Engineer: The target is a bacterial DUF2007 domain-containing protein: MSDQEAAVAELERVGFRVVRRTSALVFLVHPEYPGLLVRVGTVFVVAERDGVEQARQRLETLDVETLLGRAKEQRTEPME

The starting antibody Fv is: VH: QVQLQQSAAELARPGASVKMSCKASGYTSTNYFMHWVKQRPGQGLEWIGYIDMFEGITEYNQNFKDKTTLTADKSSSTAYMQLNSLTSEDSAVYYCARENILNRIDYWGQGTLVTVSA VL: DIVLTQSPASLAVSLGQRATISCRASESVIYNGNNFLNWFQQTPGQPPKLLIYGASNLESGVPARFSGSGSGTDFSLNIHPMEEDDTAMYFCQQLKNSHTTFGGGTKLEIK

Computed backbone of the complex, before any changes:
């Protein structure tokens, strides 16, 4: 299973639904987080809310709680 | 407001190459695809391909795979299309168009006219 | 690639009447419950303008006399009442897969 497939599976497990897929990109939304769009690329997972990037993580280190801003401490530093 | 500004018309000889640009402004999100579309005079719309402005990932219509190269400069929000080995069949207006990831192409550039003549 | 077949190729409609343009896809344009089918208007010398997205959603700023219907493989664009400014080419477009495609176009004019 590729890192991309694993990231998508983890996002789906927590309630994200795929809304757009190309040969290399997957885009997901979550019904409980209106306006949030998650992009799973070939290197990064990027969360965007209302056109503004909120979080960026590498595929292999995906932490969905931090991506959603639910962690005990908010992630404000660059992920790369 | 969203704007797509395309580069000026090109006049070229057969066998040459041209490179045109599409500069995006009025939005900050990188979750948009930039599509390129060919329209010959009096003809319909022919999809060339797209480029993802964030990672530079491309997809091409098979008919254009050997004719075109799509690139982007994320820092200047500019997409580029190069046409190679020009023939009279390449004489057309070329549009860039932005895809909103949520399933629609909502903005188009004004078009770049390419004229190929001996 | 998904082939889109528009009919008719040309249509003349009297002012105030209904114009109906059809688009048929060679396979379903539904992905995960949503139709990936759009309609564009193009006047000569201008770029295409989005009218309808997702088969039936009216783009902001488009007059309510435009409407879209259909699902899966069969779609229609309706213009009612027909107005002089509606003389144009109309294209359907799908972007379900990585590869988008366009219909061949329908020329609409006043009878």
């Amino acid at each position: 299973m590729s890192d991309q497939e694993a990231a998508v599976a983890e996002l789906e497990r927590v309630g994200f639904r795929v809304v757009r897929r190309t040969s290399a990109l997957v885009f997901l939304v979550h019904p409980e987080y209106p306006g949030l769009l998650v992009r799973v690329g070939t290197v990064f997972v990027v969360a965007e809310r209302d056109g503004v990037e909120q979080a960026r993580q590498r595929l292999e280190t995906l932490d969905v709680e931090t991506l959603l801003g639910r962690a005990k401490e908010q992630r404000t530093e660059p992920m790369e | 407001q969203v704007q797509l500004q395309q580069s000026a018309a090109e006049l070229a000889r057969p066998g040459a190459s041209v490179k045109m640009s599409c500069k995006a402004s009025g939005y900050t999100s990188t979750n948009y695809f930039m599509h390129w579309v060919k329209q010959r005079p009096g003809q319909g719309l022919e999809w060339i391909g797209y480029i993802d402005m964030f990672e530079g990932i491309t997809e091409y219509n098979q008919n254009f795979k050997d004719k075109t190269t799509l690139t982007a400069d994320k820092s200047s929000s500019t997409a580029y299309m190069q046409l190679n080995s020009l023939t009279s069949e390449d004489s057309a207006v070329y549009y860039c168009a932005r895809e909103n990831i949520l399933n629609r192409i909502d903005y188009w550039g004004q078009g770049t006219l390419v004229t190929v003549s001996a | 690639d998904i082939v889109l077949t528009q009919s008719p190729a040309s249509l003349a409609v009297s002012l105030g009447q209904r114009a109906t343009i059809s688009c048929r896809a060679s396979e379903s344009v539904i992905y995960n419950g949503n139709n990936f089918l759009n309609w564009f208007q193009q006047t000569p010398g201008q770029p295409p303008k989005l009218l309808i997205y997702g088969a039936s959603n009216l783009e902001s700023g488009v007059p309510a006399r435009f409407s879209g219907s259909g699902s899966g493989t069969d779609f229609s664009l309706n213009i009612h009442p027909m107005e002089e400014d509606d003389t144009a080419m109309y294209f359907c477009q799908q972007l379900k897969n990585s590869h988008t495609t366009f219909g061949g176009g329908t020329k609409l004019e006043i009878k």

How does it sit?

Analyst: Structures and binding changes here are all computed, with nothing measured in a lab. Numbering is sequential along each chain; antibody residues are marked heavy or light, and the rest are the target's.

The heavy loops cover the target's strands and adjoining loops. Heavy Phe33 rests on Thr22, Leu25 and Phe27, heavy Asp52 and Glu55 form salt bridges with Arg39, and heavy Glu99 pairs with Arg20. The light loops follow the stretch from Val18 to Ser23.

Engineer: Should heavy glutamate 59 to serine go into the affinity-maturation round?

Analyst: No; it is predicted to undermine binding severely. The glutamate hydrogen-bonds to Ser23, which serine may be too short to reach. The mutant has no reliable placement on the target.

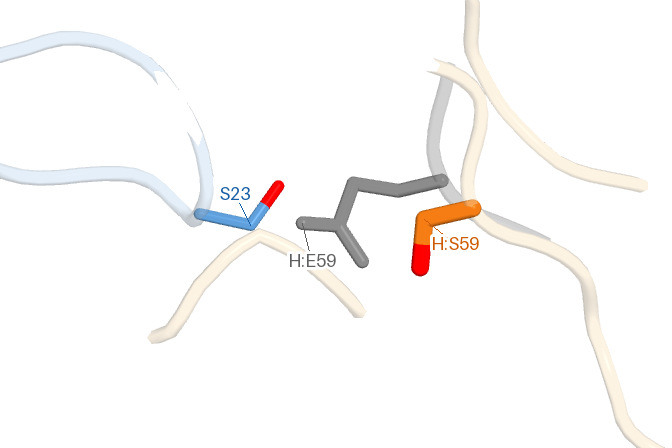
Heavy glutamate 59 to serine beside Ser23, with the old side chain gray, the new one orange and the target blue. Here and below, any dashes link polar atoms that lie close in one sampled model; some don't hold up in repeat predictions, and the text doesn't count them.

Engineer: I'm thinking about heavy asparagine 31 to lysine, heavy glutamate 99 to isoleucine and light tyrosine 31 to methionine. Worth it?

Analyst: Probably not; binding is predicted to fall sharply. The originals bond to Glu48, Arg20 and Arg21, respectively, and the new contacts are uncertain. Removing a salt bridge and adding positive charge near Arg39 could both hurt.

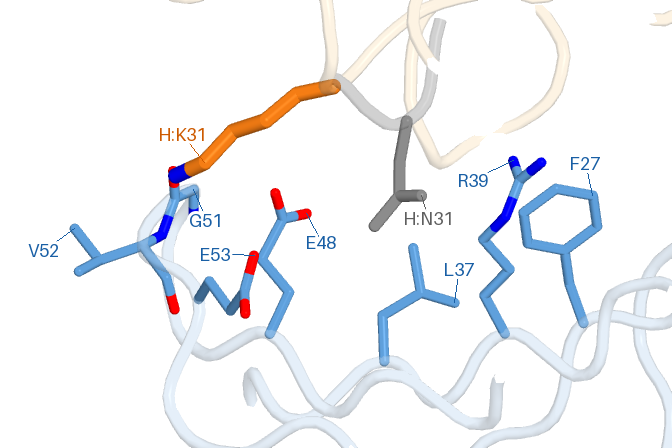
Heavy asparagine 31 to lysine, overlaid on the earlier pose near target Phe27, Arg39 and Glu48.

Engineer: Is the light leucine 95 to isoleucine mutant a weaker or stronger partner?

Analyst: Weaker, the prediction suggests. A backbone hydrogen bond to Arg20 gives way to a glancing contact. Isoleucine branches closer to the backbone, which may shift the loop in these surroundings.

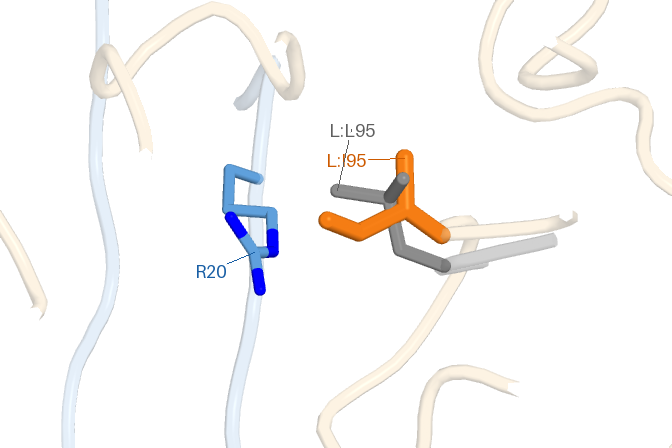
Light leucine 95 to isoleucine beside target Arg20.

Engineer: Is heavy glutamate 55 to tyrosine, with light serine 98 to histidine, expected to increase affinity?

Analyst: No; a large decrease is expected, with no dependable pose. The glutamate pairs with Arg39 and hydrogen-bonds to Thr42's side chain and backbone, while the serine bonds to Ser23's backbone. Bulky rings may fit these polar sites poorly.

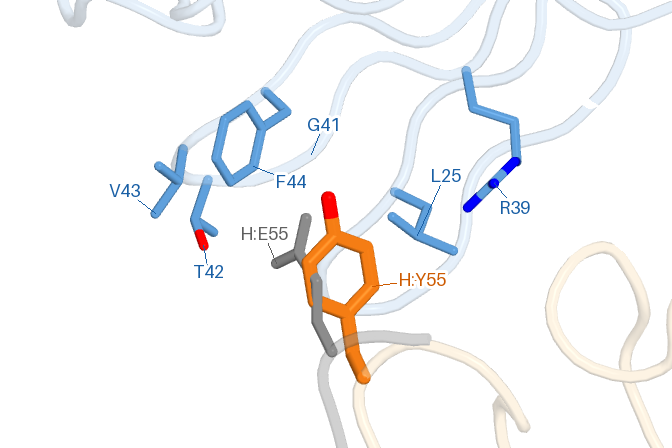
Heavy glutamate 55 to tyrosine near target Arg39 and Thr42.

Engineer: Should heavy tyrosine 50 to asparagine and heavy phenylalanine 54 to glutamate go in?

Analyst: No; they seem to undermine modelled binding. Heavy position 50 loses its hydrogen bond and packing with Thr22. Heavy Glu54 still touches Arg39 and gains a salt bridge to Arg56, but leaves Val46. The new charge pair apparently cannot make up for two aromatic rings.

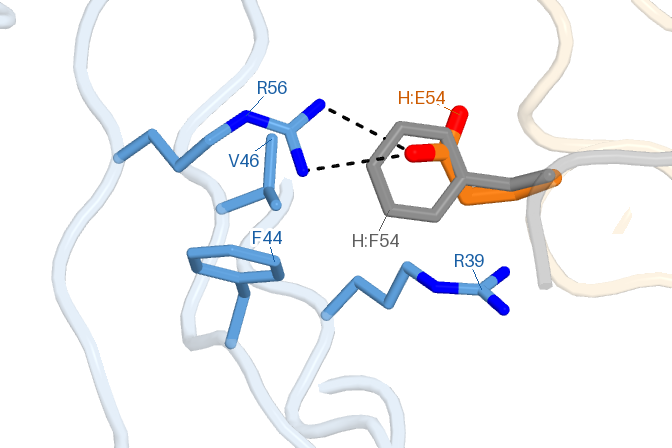
Heavy phenylalanine 54 to glutamate near target Arg39, Val46 and Arg56.

Engineer: Is heavy leucine 102 to isoleucine worth a try?

Analyst: Probably, yes. A gain in binding is predicted, making this the current lead. Leucine grazes Leu37, whereas isoleucine grazes Val19 and Arg20; such faint contacts don't explain the gain.

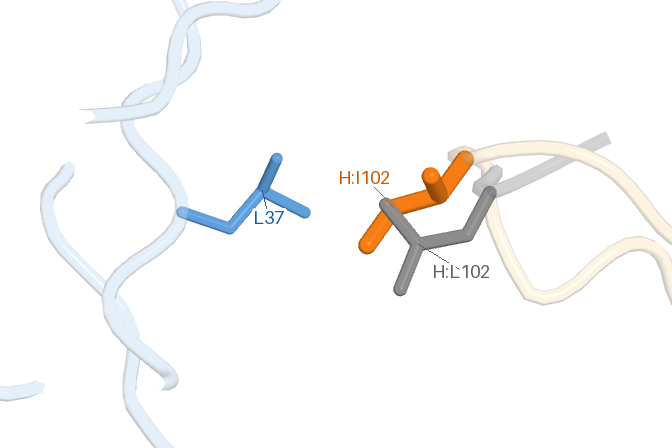
Heavy leucine 102 to isoleucine near target Leu37.

Engineer: Do heavy glutamate 55 to glutamine, glutamate 59 to aspartate and isoleucine 101 to leucine make a weaker or stronger partner?

Analyst: Much weaker, by prediction, and its placement is unresolved. Glutamine lacks the charge that pairs with Arg39, aspartate shortens the reach to Ser23, and leucine reshapes a side chain lying against Phe27 and Leu37. Any of these could matter.

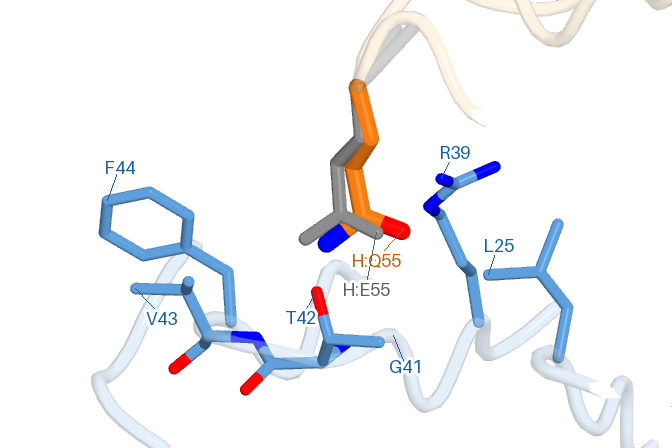
Heavy glutamate 55 to glutamine, overlaid on the earlier pose near target Arg39 and Thr42.

Engineer: Are heavy glutamate 55 to phenylalanine and light asparagine 32 to methionine expected to raise affinity?

Analyst: No; a steep drop is expected. No trustworthy pose emerges, but these nonpolar side chains are unlikely to replace the glutamate's bonds to Arg39 and Thr42 or the asparagine's bond to Val18's backbone.

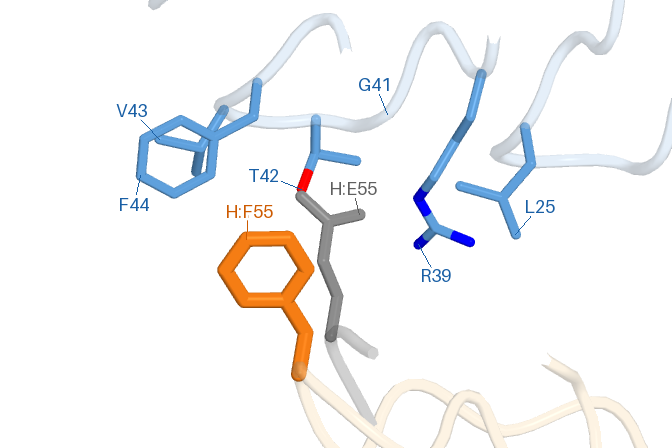
Heavy glutamate 55 to phenylalanine, overlaid on the earlier pose near target Arg39 and Thr42.

Engineer: Should the round include heavy phenylalanine 33 to threonine with light asparagine 97 to leucine?

Analyst: No; predicted binding suffers badly, and the new contacts are unclear. Threonine probably cannot cover Thr22, Leu25 and Phe27 as the ring does. Light Asn97 bonds to Arg20 through its own backbone, so that edit's share is harder to judge.

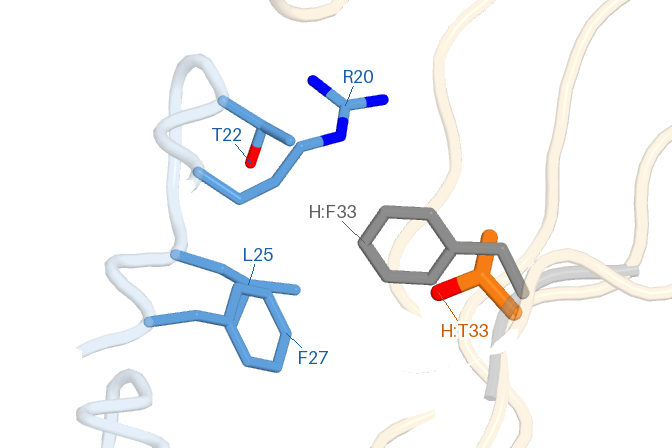
Heavy phenylalanine 33 to threonine, overlaid on the earlier pose near target Thr22, Leu25 and Phe27.

Engineer: I'm considering light serine 98 to asparagine. Worth it?

Analyst: Probably not; binding is predicted to fall. Asparagine stays against Thr22 but trades the hydrogen bond with Ser23's backbone for one with Arg20. Bonds from heavy Ser29 to Glu48 and light Tyr31 to Arg21 also disappear, suggesting a wider shift.

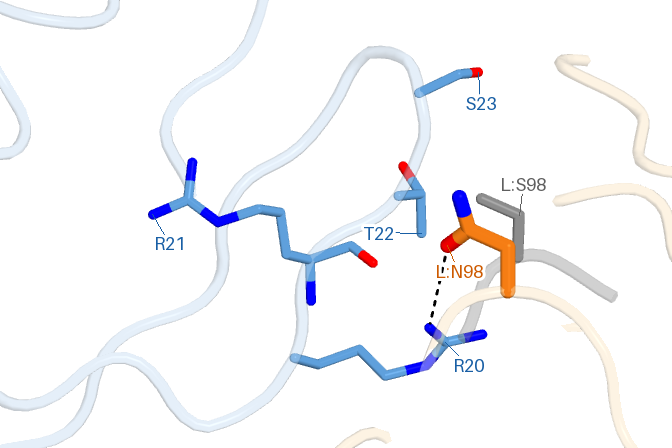
Light serine 98 to asparagine beside target Arg20, Thr22 and Ser23.

Engineer: Take heavy isoleucine 101 to methionine, light tyrosine 31 to phenylalanine and light leucine 95 to isoleucine. Weaker or stronger?

Analyst: Stronger, the prediction suggests, and all three join the current lead. Heavy Met101 keeps Phe27 but leaves Leu37. Light Phe31 loses the hydrogen bond to Arg21, stays on Val18 and Val19, and meets Arg20. Light Ile95 turns a faint contact with Arg20 into a backbone hydrogen bond. That edit is unfavorable alone, so either context matters or its companions outweigh it.

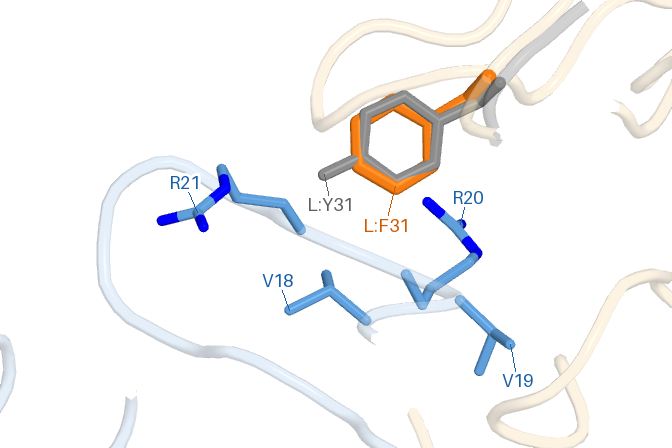
Light tyrosine 31 to phenylalanine beside target Val18, Val19, Arg20 and Arg21.

Engineer: Is higher affinity expected from heavy phenylalanine 54 to leucine plus light serine 98 to valine?

Analyst: No; a decrease is expected. Leucine exchanges Val46 for Phe44, while valine keeps the serine's contact with Thr22. Despite new hydrogen bonds elsewhere, heavy Ser29 loses Glu48 and Gly51, which may contribute.

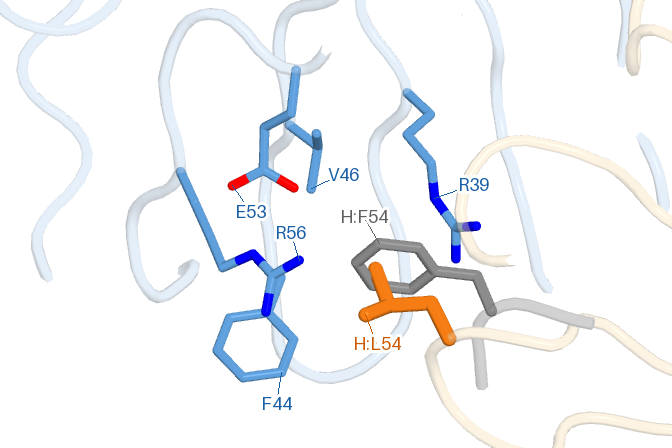
Heavy phenylalanine 54 to leucine near target Arg39, Phe44, Val46 and Arg56.

Engineer: Should heavy threonine 30 to leucine go into the round?

Analyst: Yes; it seems to boost modelled binding and enters the current lead. Neither residue touches the target consistently. The effect may be indirect, since heavy Tyr50 regains its hydrogen bond to Thr22 and heavy Met101 now reaches Leu37.

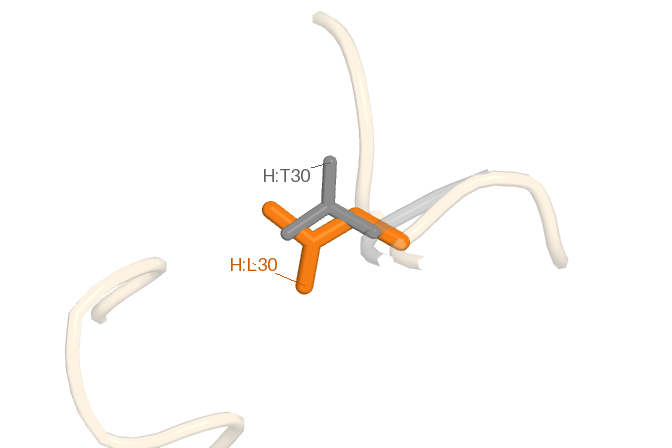
Heavy threonine 30 to leucine, with no target residue close enough to draw.

Engineer: How about heavy asparagine 31 to serine with heavy phenylalanine 54 to leucine? Worthwhile?

Analyst: Not for binding; little change is expected, so the current lead stays. Serine gives up hydrogen bonds to Arg39 and Glu48, leucine trades Val46 and Arg56 for Phe44, and heavy Tyr50 loses its Thr22 bond. New bonds from heavy Glu55 to the backbones of Val43 and Phe44 may compensate.

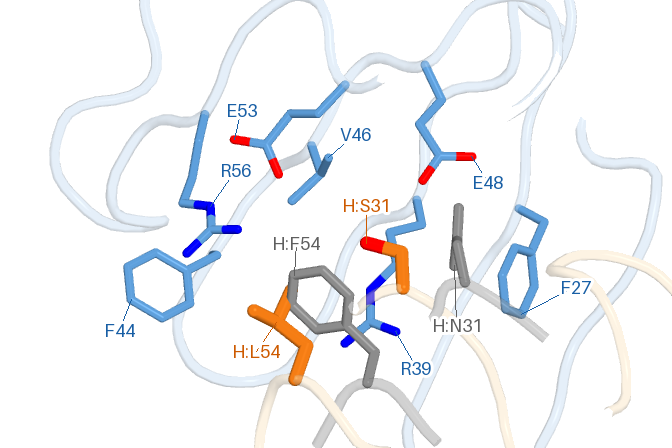
Heavy phenylalanine 54 to leucine and asparagine 31 to serine near target Arg39, Phe44 and Glu48.

Engineer: Is a mutant with heavy asparagine 31 to tyrosine, tyrosine 50 to serine and aspartate 52 to alanine weaker or stronger?

Analyst: Far weaker, as modelled. The new tyrosine hydrogen-bonds to Glu53 and Arg56 in place of Arg39 and Glu48. Serine loses Thr22, alanine loses the Arg39 salt bridge, and heavy Phe54 comes off Arg39 and Val46. Those losses probably outweigh the new bonds.

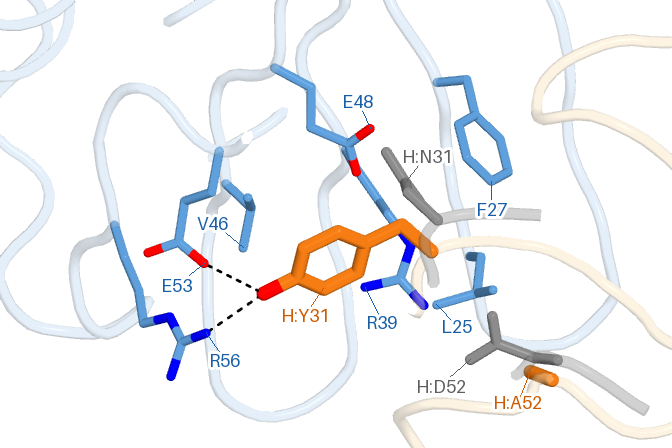
Heavy asparagine 31 to tyrosine and aspartate 52 to alanine near target Leu25, Arg39, Glu53 and Arg56.

Engineer: Are heavy phenylalanine 33 to tyrosine, glutamate 55 to threonine and isoleucine 102 to valine expected to increase affinity?

Analyst: No; a large decrease is expected, without a credible pose. Threonine cannot keep the Arg39 salt bridge, and tyrosine may bury a hydroxyl against Leu25 and Phe27. Heavy Ile102 has no lasting contact to lose.

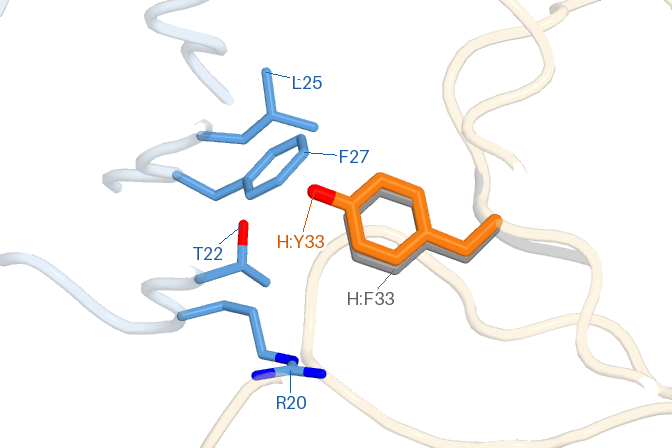
Heavy phenylalanine 33 to tyrosine, overlaid on the earlier pose near target Thr22, Leu25 and Phe27.

Engineer: Should heavy asparagine 31 to serine go in by itself?

Analyst: No; it is predicted to weaken binding. Serine bonds to Glu48 but loses Arg39, and new contacts from heavy Leu30 to Glu48 and Glu53 apparently fall short. Since it is roughly neutral alongside heavy Leu54, its cost seems to depend on its neighbors.

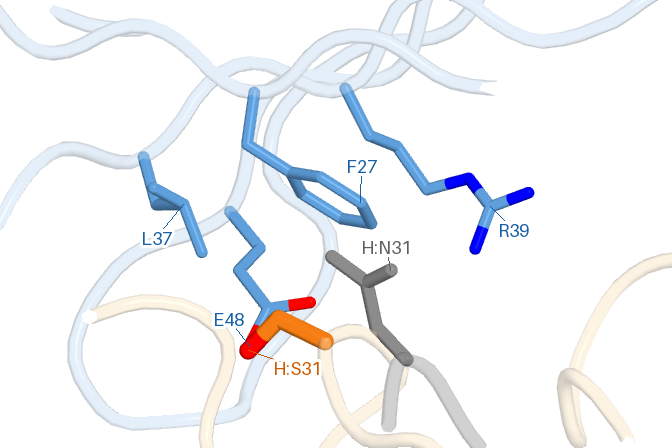
Heavy asparagine 31 to serine near target Arg39 and Glu48.

Engineer: I'm thinking about heavy isoleucine 57 to valine with light phenylalanine 36 to tyrosine. Worth it?

Analyst: Probably, yes. A gain in binding is predicted, and both join the current lead. Valine keeps Ala24 but releases Leu25. Where phenylalanine only brushes Val19 and Arg20, tyrosine hydrogen-bonds to Val19's backbone, presumably through its added hydroxyl. Heavy Asn31 and Tyr50 also settle against Glu48 and Thr22, respectively. The new bond plausibly helps, though neither edit is assessed alone.

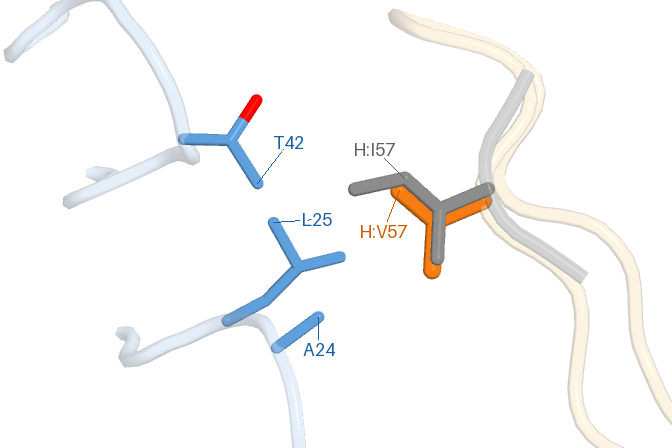
Heavy isoleucine 57 to valine near target Ala24, Leu25 and Thr42.

Engineer: Which design comes out best overall?

Analyst: The current lead: VH: QVQLQQSAAELARPGASVKMSCKASGYTSLNYFMHWVKQRPGQGLEWIGYIDMFEGVTEYNQNFKDKTTLTADKSSSTAYMQLNSLTSEDSAVYYCARENMINRIDYWGQGTLVTVSA VL: DIVLTQSPASLAVSLGQRATISCRASESVIFNGNNYLNWFQQTPGQPPKLLIYGASNLESGVPARFSGSGSGTDFSLNIHPMEEDDTAMYFCQQIKNSHTTFGGGTKLEIK

It carries heavy Leu30, Val57, Met101 and Ile102, and light Phe31, Tyr36 and Ile95. Its predicted binding is far better than the starting design's, and its interface is modelled with confidence.

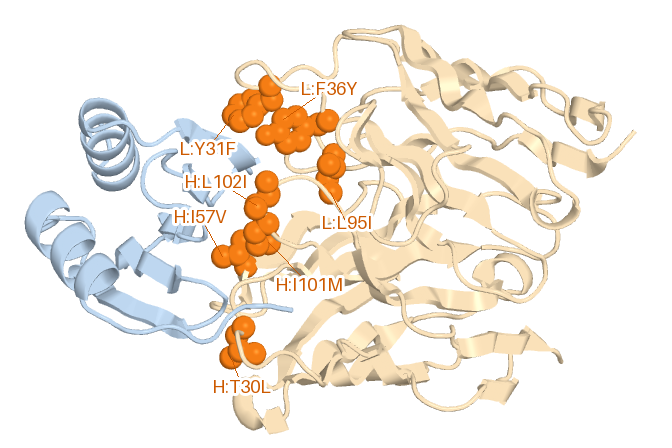
The final complex, with the target pale blue, the binder pale orange and side chains that differ from the start as orange spheres.

Engineer: So what does this target want from a binder?

Analyst: The predictions favor acids facing its arginines: heavy Asp52 and Glu55 at Arg39, and heavy Glu99 at Arg20. They favor aromatic cover from heavy Phe33 over Leu25 and Phe27, heavy Tyr50 at Thr22 and, less strictly, heavy Phe54 at Val46. That evidence comes from combined edits. Single edits support a long polar reach from heavy Glu59 to Ser23, a small light Ser98 beside it, and heavy Asn31's amide bridging Arg39 and Glu48.

Predicted gains come with modest hydrophobic reshaping around that core, and with light Tyr36 bonding to the target's backbone. The predictions argue against stripping the acids, replacing the central rings with small polar residues, or trading established contacts for a new hydrogen bond or salt bridge.